# What Does AlpA Ask of a Nanobody?

The target is an AlpA family transcriptional regulator from Alphaproteobacteria.

Target sequence: MPNHPFPRTGYVRLSSILAPAGPIPVSKSTWWQGVKDGRFPKPHKLGPRTTVWKAEDIRSLFESEDAGDV

Starting nanobody, numbered straight along the chain: EVQLQASGGGLVQAGGSLRLSCAASGSTFGIQSMAWYRQSPGKERELVAKSGILGPKYADSVKGRFTISNDAAKNTVDLQMNSLKPEDTAVYYCNARIRNFRVENSRLYDVWGQGTQVTVSS

Every structure and every binding verdict below is computed, not measured.

## 1. Lys50→Asn, Leu54→Asn, Phe101→Ile

In the starting nanobody, the parent here, CDR2's Lys50 packs on target Glu65. Leu54, also in CDR2, packs on Pro25, Phe62 and Glu65, and its backbone hydrogen-bonds to Glu65. CDR3's Phe101 lies against Gly38, Arg39, Phe40, Pro41, Asp57 and Leu61. What happens with two asparagines and an isoleucine instead?

The variant comes out far behind in the prediction, and the parent stays. No trustworthy placement emerges, so there are no new contacts to read. A likely reason is that small, polar Asn54 suits Pro25 and Phe62 poorly, but three substitutions share the loss.

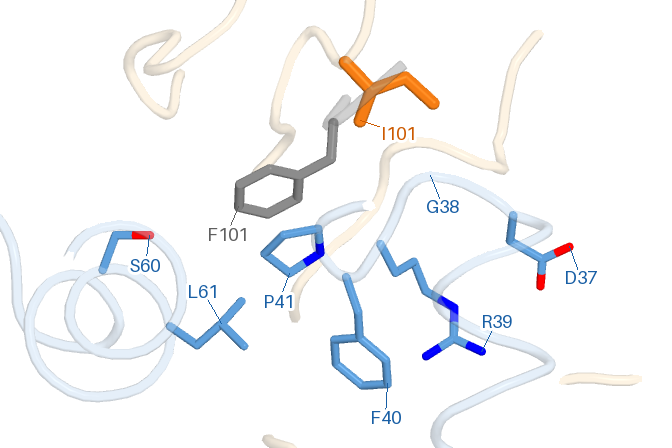
*Phe101→Ile, with the variant laid onto the earlier design's pose: old side chain gray, new one orange, target residues such as Gly38, Phe40 and Leu61 blue. Dashes in these pictures mark polar contacts in a single prediction; only those that persist from model to model count as bonds in the text.*

## 2. Gly30→Tyr, Gln32→Phe

Both positions are in CDR1. Gly30 only grazes Asp37, Gly38 and Arg39, while the side chain of Gln32 hydrogen-bonds to the backbone of Arg39. Can two aromatic rings do more here?

This variant is predicted to bind worse, and the parent is kept. The model cannot place it with confidence. Phenylalanine's side chain cannot form a hydrogen bond, so the link to Arg39 is probably missed, though Tyr30 may also contribute.

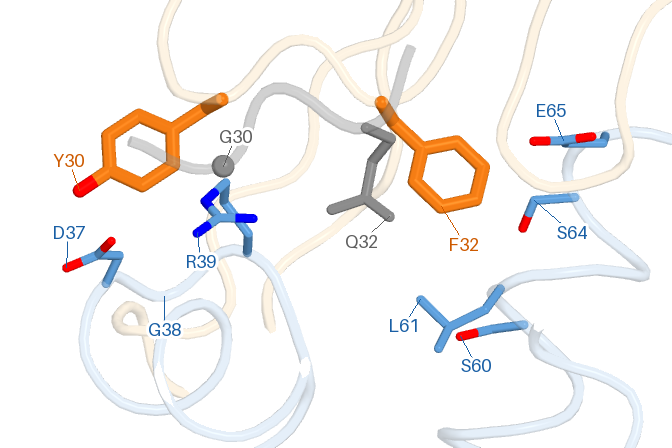
*Gln32→Phe and Gly30→Tyr, near target residues Asp37, Gly38 and Arg39.*

## 3. Gly55→Ser, Arg99→Trp, Arg102→Lys

Gly55, in CDR2, hardly meets Glu65. In CDR3, Arg99 hydrogen-bonds to Ser60, and Arg102 packs on Gly38 while its side chain bonds to the backbone of Lys36. Would a serine, a tryptophan and a shorter positive charge serve as well?

Predicted affinity is lower, and the parent remains. With no reliable pose, the contacts cannot say which substitution matters. One candidate is Trp99, which cannot carry arginine's charge or repeat its full hydrogen-bonding ability.

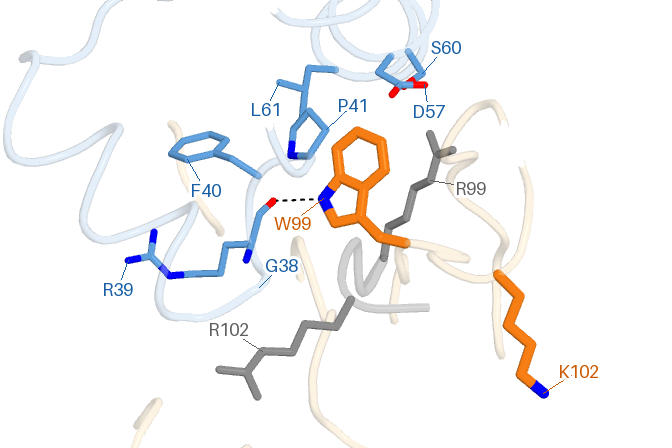
*Arg99→Trp and Arg102→Lys, near target residues Gly38, Asp57 and Ser60.*

## 4. Phe101→Trp, Arg102→Leu

Recall the old contacts: Phe101 covers the stretch from Gly38 to Pro41 plus Asp57 and Leu61, and its backbone pairs with that of Gly38. Arg102 touches Gly38 and the backbone of Lys36. What if the ring grows and its neighbor loses its charge?

The variant comes out ahead in the prediction, so Trp101 and Leu102 are carried forward. Trp101 keeps every contact Phe101 had, and Leu102 packs on Asp37 and Gly38. Arg97 gains Gly68, while Arg99 loses its bond to Ser60, which evidently can be spared here. The larger aromatic surface at 101 probably helps, though the pair was tested together.

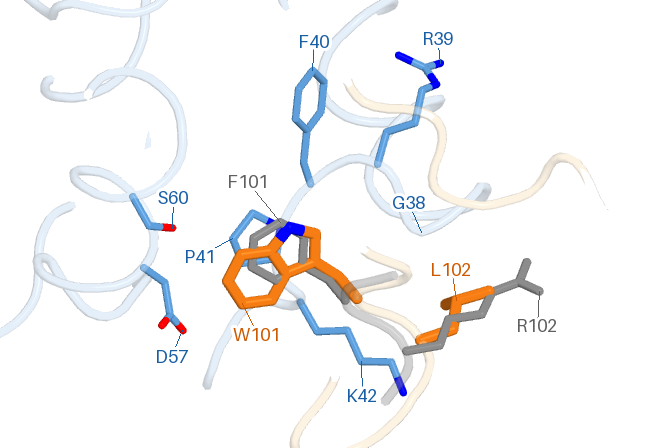
*Phe101→Trp and Arg102→Leu, near target residues Gly38, Phe40, Pro41 and Lys42.*

## 5. Phe29→Tyr, Trp101→Ala

Phe29, in CDR1, brushes Asp37. Trp101 is the broad CDR3 contact just described. How much can the interface spare?

Predicted affinity falls a long way, and the parent stands. No dependable pose is found. Alanine has no ring to cover Phe40 and Pro41, which is the likelier cause, since Tyr29 is the gentler change.

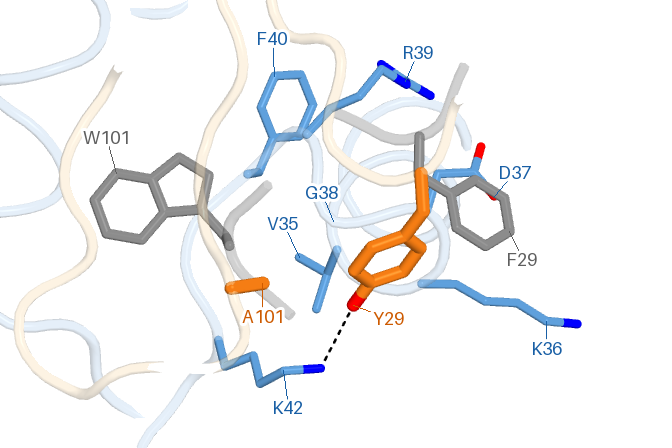
*Trp101→Ala and Phe29→Tyr, near target residues Asp37, Gly38, Arg39 and Phe40.*

## 6. Arg97→Tyr, Asn100→Asp

Both residues belong to CDR3. The side chain of Arg97 hydrogen-bonds to the backbone of Ser64 and packs on Gly68; Asn100 just skims Gly38. Can a tyrosine take over from the arginine?

The variant is predicted to bind worse, and neither substitution is kept. Tyr97 finds no lasting partner on the target, Asp100 skims Gly38 as before, and Gly30 loses a backbone-to-backbone hydrogen bond with Asp37. Giving up a positive charge near acidic Glu65 and Asp66 may be part of the cost.

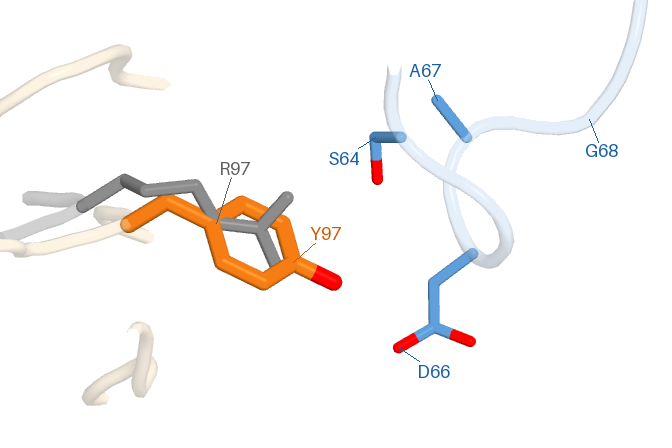
*Arg97→Tyr, near target residues Ser64, Asp66, Ala67 and Gly68.*

## 7. Ile53→Leu, Leu54→Phe, Asn100→Asp

In CDR2, Ile53 packs on Ile24, Phe40 and Leu61, and Leu54 on Pro25, Phe62 and Glu65, with a backbone bond to Glu65. Asn100 still only skims Gly38. Does this greasy patch prefer a different fit?

It seems to: the variant comes out ahead, and Leu53, Phe54 and Asp100 join the parent. Leu53 now reaches Ile24, Pro25 and Phe40. Phe54 holds the same three residues as Leu54 but without the backbone bond. Leu102 gains Lys42, and Arg97 lets go of Gly68. Phenylalanine's larger nonpolar surface against Pro25 and Phe62 is a plausible reason.

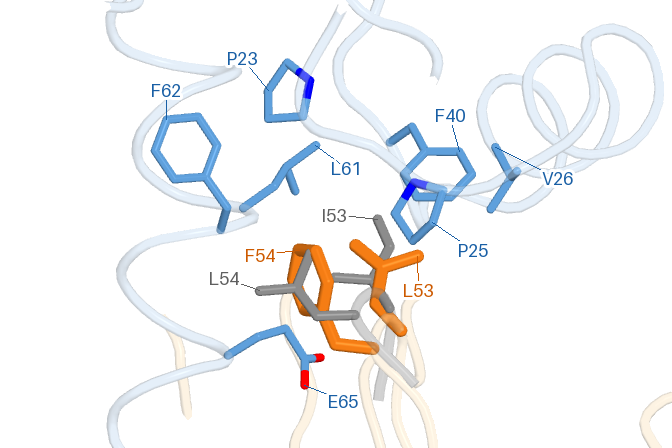
*Ile53→Leu and Leu54→Phe, near target residues Pro25, Phe40, Phe62 and Glu65.*

## 8. Phe29→Asp, Gly30→Asn, Phe54→Leu

In CDR1, Phe29 now packs on Asp37, and Gly30 pairs with it backbone to backbone. In CDR2, Phe54 packs on Pro25, Phe62 and Glu65. What do an acid, an amide and a return to leucine bring?

A large drop in predicted affinity, so the parent is unchanged. Asp29 merely grazes Arg39, Asn30 loses the backbone bond, and Leu54 no longer meets Glu65. Gln32 also switches its bond from the backbone of Arg39 to that of Ser60. Placing a negative charge near Asp37 probably hurts, but the three changes are not separated.

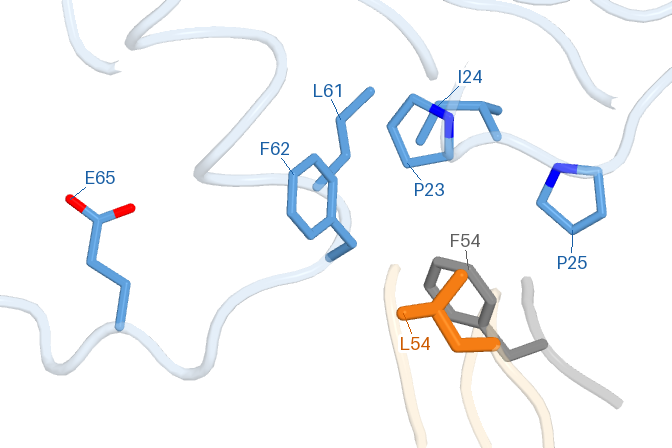
*Phe54→Leu, near target residues Pro25, Leu61, Phe62 and Glu65.*

## 9. Gly30→Ser, Leu53→Ile, Trp101→Tyr

Gly30 holds its backbone bond to Asp37, and Leu53 packs on Ile24, Pro25 and Phe40. Trp101 keeps its wide contact and adds a side-chain hydrogen bond to the backbone of Arg39. Is a smaller aromatic enough at 101?

The variant comes out far behind, and the parent holds. Again the model settles on no credible pose. Tyrosine is aromatic but smaller than tryptophan, which may leave this site less well covered; Ser30 could equally be involved.

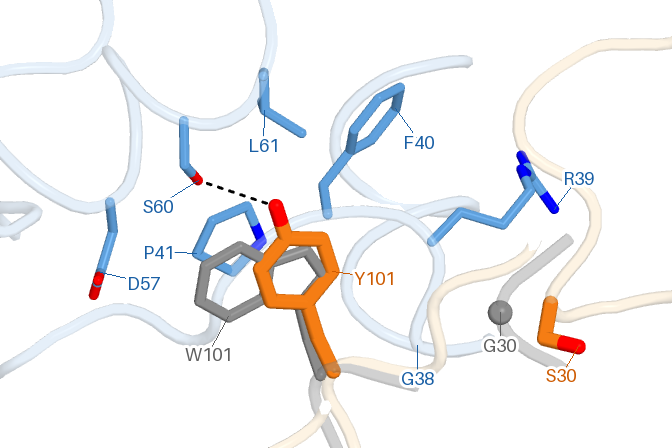
*Trp101→Tyr and Gly30→Ser, near target residues Gly38, Phe40, Pro41 and Asp57.*

## 10. Tyr58→Arg, Asp100→Asn

Tyr58, in CDR2, makes only slight contact with Val70. Asp100 skims Gly38. Can residues that touch so little matter?

The prediction says yes: this variant is expected to bind better, and Arg58 and Asn100 are carried forward. Yet Arg58 has no stable contact and Asn100 touches no more than Asp100 did, so the contacts do not explain the gain. More positive charge near the target's acidic tail is one possibility.

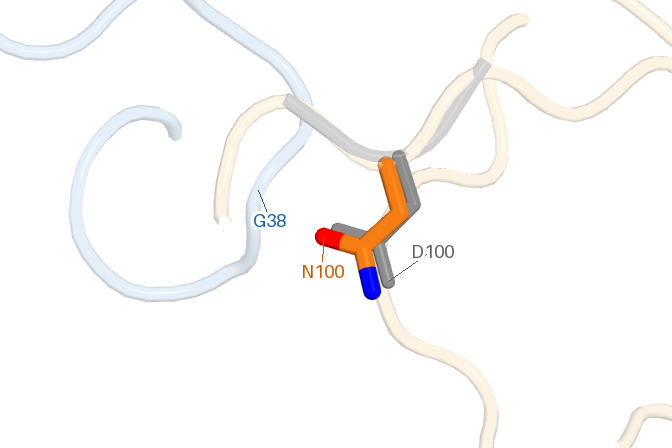
*Asp100→Asn, near target residue Gly38.*

## 11. Ile31→Val, Phe54→Pro, Asn100→Arg

Ile31, in CDR1, lightly touches Arg39. Phe54 packs on Pro25 and Phe62, and Asn100 skims Gly38. What if the ring at 54 gives way to a proline?

Predicted affinity is far lower, and the parent remains. The nanobody now sits differently: Val31 and Pro54 have no steady partners, while Arg100 packs on Arg39. Proline cannot replace the aromatic surface of Phe54, a likely but unisolated cause.

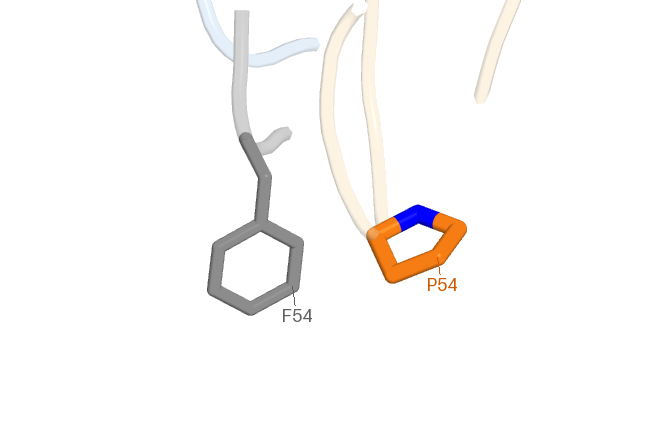
*Phe54→Pro, with the old binder laid onto the new pose; no target residue is close enough to be drawn.*

## 12. Phe29→Arg, Leu102→Arg

Phe29 packs on Asp37, and Leu102 on Gly38. Would two positive charges improve matters beside an acidic residue?

The variant comes out behind, and the parent stays. Arg29 still packs on Asp37, and Arg102 reaches Asp37, Gly38 and Lys42, but Gly30 loses its backbone bond to Asp37. Arg102 beside Lys42 brings like charges together, which may offset the extra contact.

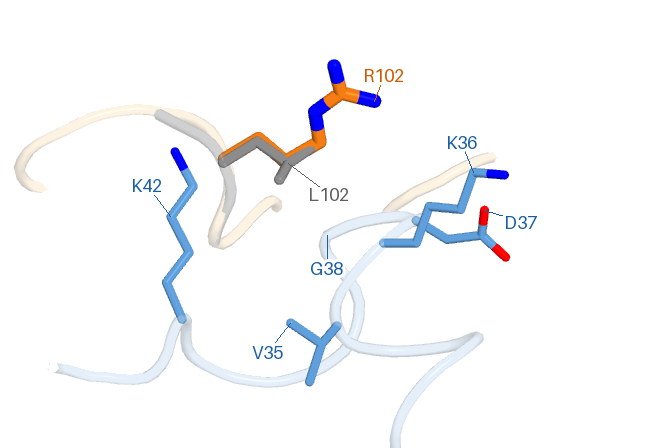
*Leu102→Arg, near target residues Lys36, Asp37, Gly38 and Lys42.*

## 13. Phe29→Trp, Ile31→Tyr, Phe54→Leu

Phe29 packs on Asp37, Ile31 grazes Arg39, and Phe54 covers Pro25 and Phe62. Can larger rings in CDR1 make up for a smaller residue in CDR2?

Not in this prediction, which puts the variant far behind; the parent is retained. Trp29 keeps Asp37, but Tyr31 finds nothing steady. Lys50, Leu53 and Leu54 all gain hydrogen bonds to Glu65, while Gly30 and Gln32 lose theirs to Asp37 and Arg39. Leu54 also leaves Pro25, perhaps because it is smaller than phenylalanine.

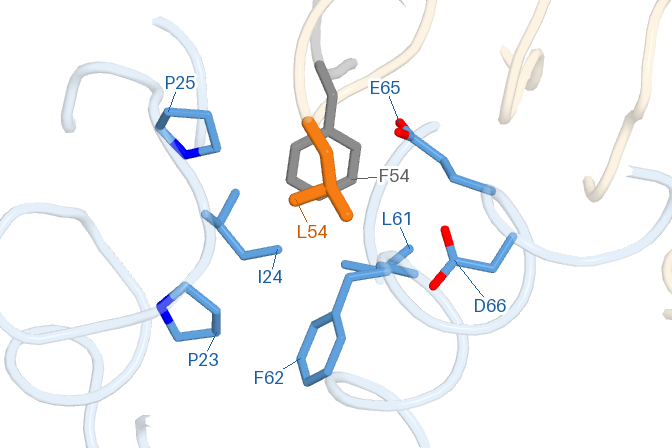
*Phe54→Leu, near target residues Pro25, Phe62, Glu65 and Asp66.*

## 14. Phe29→Tyr, Ile31→Leu, Leu102→Lys

The parent's contacts here are Phe29 on Asp37, Ile31 lightly on Arg39, and Leu102 on Gly38. Does a lysine at 102 earn its place?

The variant is predicted to bind worse, so nothing changes in the parent. Tyr29 and Leu31 touch what their predecessors did. Lys102 packs on Lys36 and bonds to its backbone, and Lys50 forms a salt bridge with Glu65. Two lysines side by side probably repel, which could outweigh those gains.

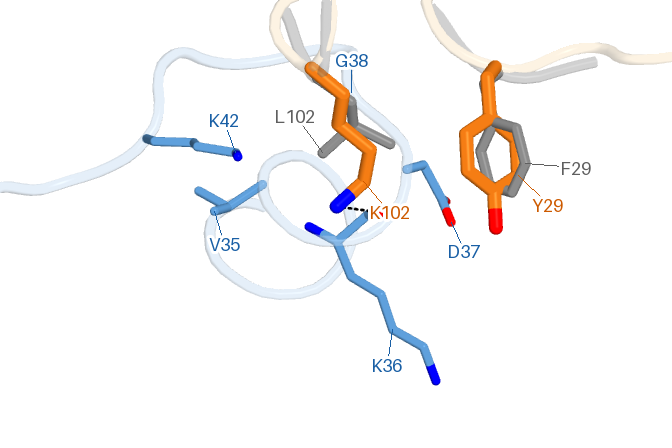
*Leu102→Lys and Phe29→Tyr, near target residues Lys36, Asp37, Gly38 and Lys42.*

## 15. Gly30→Ala, Asn100→Leu, Leu108→Ile

Gly30 bonds to Asp37 through its backbone, Asn100 skims Gly38, and Leu108, in CDR3, has no steady contact. How much can such modest changes do?

A great deal, by this prediction: affinity is far lower, and the parent is kept. No convincing pose appears. Even alanine's small side chain may be unwelcome at 30, though Leu100 and Ile108 came with it.

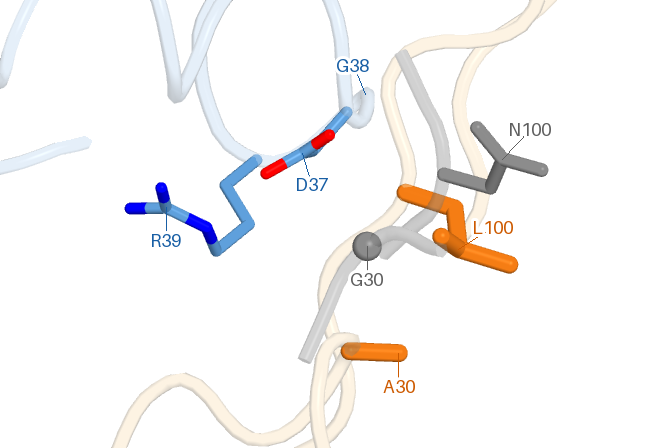
*Gly30→Ala and Asn100→Leu, near target residues Asp37, Gly38 and Arg39.*

## 16. Leu53→Ile, Asn100→Asp, Leu102→Arg

Leu53 packs on Ile24, Pro25 and Phe40; Asn100 and Leu102 both meet Gly38. Do these three choices really matter?

As a set, hardly: the variant comes out level with the parent, which stays as it was. Ile53 trades Pro25 for Val26, and Asp100 and Arg102 still meet Gly38. Leucine and isoleucine are similar in size and greasiness, so an even result is unsurprising there.

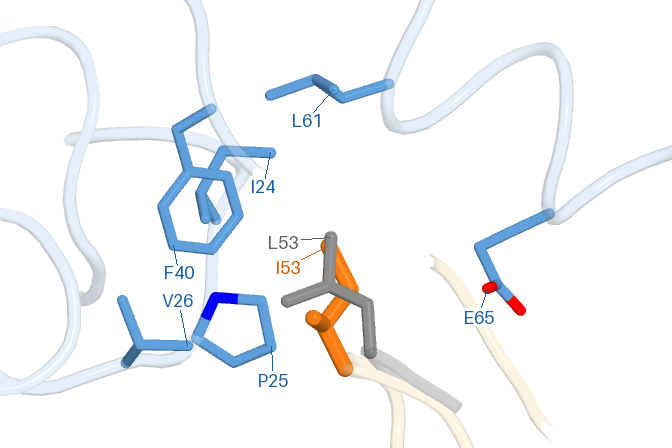
*Leu53→Ile, near target residues Ile24, Pro25, Val26 and Phe40.*

## What does this target want?

The overall best is the parent from variant 10, with Leu53, Phe54, Arg58, Trp101 and Leu102 replacing the starting residues. It is predicted to bind far better than the start, with moderate confidence in its interface.

Final sequence: EVQLQASGGGLVQAGGSLRLSCAASGSTFGIQSMAWYRQSPGKERELVAKSGLFGPKRADSVKGRFTISNDAAKNTVDLQMNSLKPEDTAVYYCNARIRNWLVENSRLYDVWGQGTQVTVSS

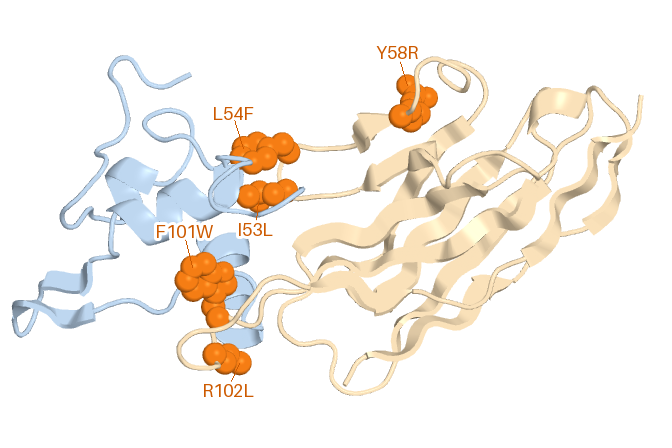
*The whole final complex, target pale blue and binder pale orange, with side chains that differ from the start as orange spheres.*

The predictions favor a large aromatic at 101, covering Gly38 to Pro41, Asp57 and Leu61. Tryptophan is in the leading design; isoleucine, alanine and tyrosine appear only in variants that fall far behind. At 54, phenylalanine suits Pro25 and Phe62, and leucine or proline in its place always accompanies a large loss. Position 53 wants a greasy side chain, either leucine or isoleucine.

In CDR1, keep Gly30, whose backbone meets Asp37: every replacement tried sits in a losing variant. Keep Gln32 for its bond to Arg39's backbone, though only one substitution tests it. Phe29 looks best left alone, but its replacements were never tried by themselves.

At 102, leucine is a sound choice. Arginine can match it in some company, while lysine appears only in losing variants. Avoid crowding Lys36 or Lys42 with positive charge, or Asp37 with negative charge. Arg58 is worth keeping, with its reason still open. Since most substitutions traveled together, treat these as leanings, not rules.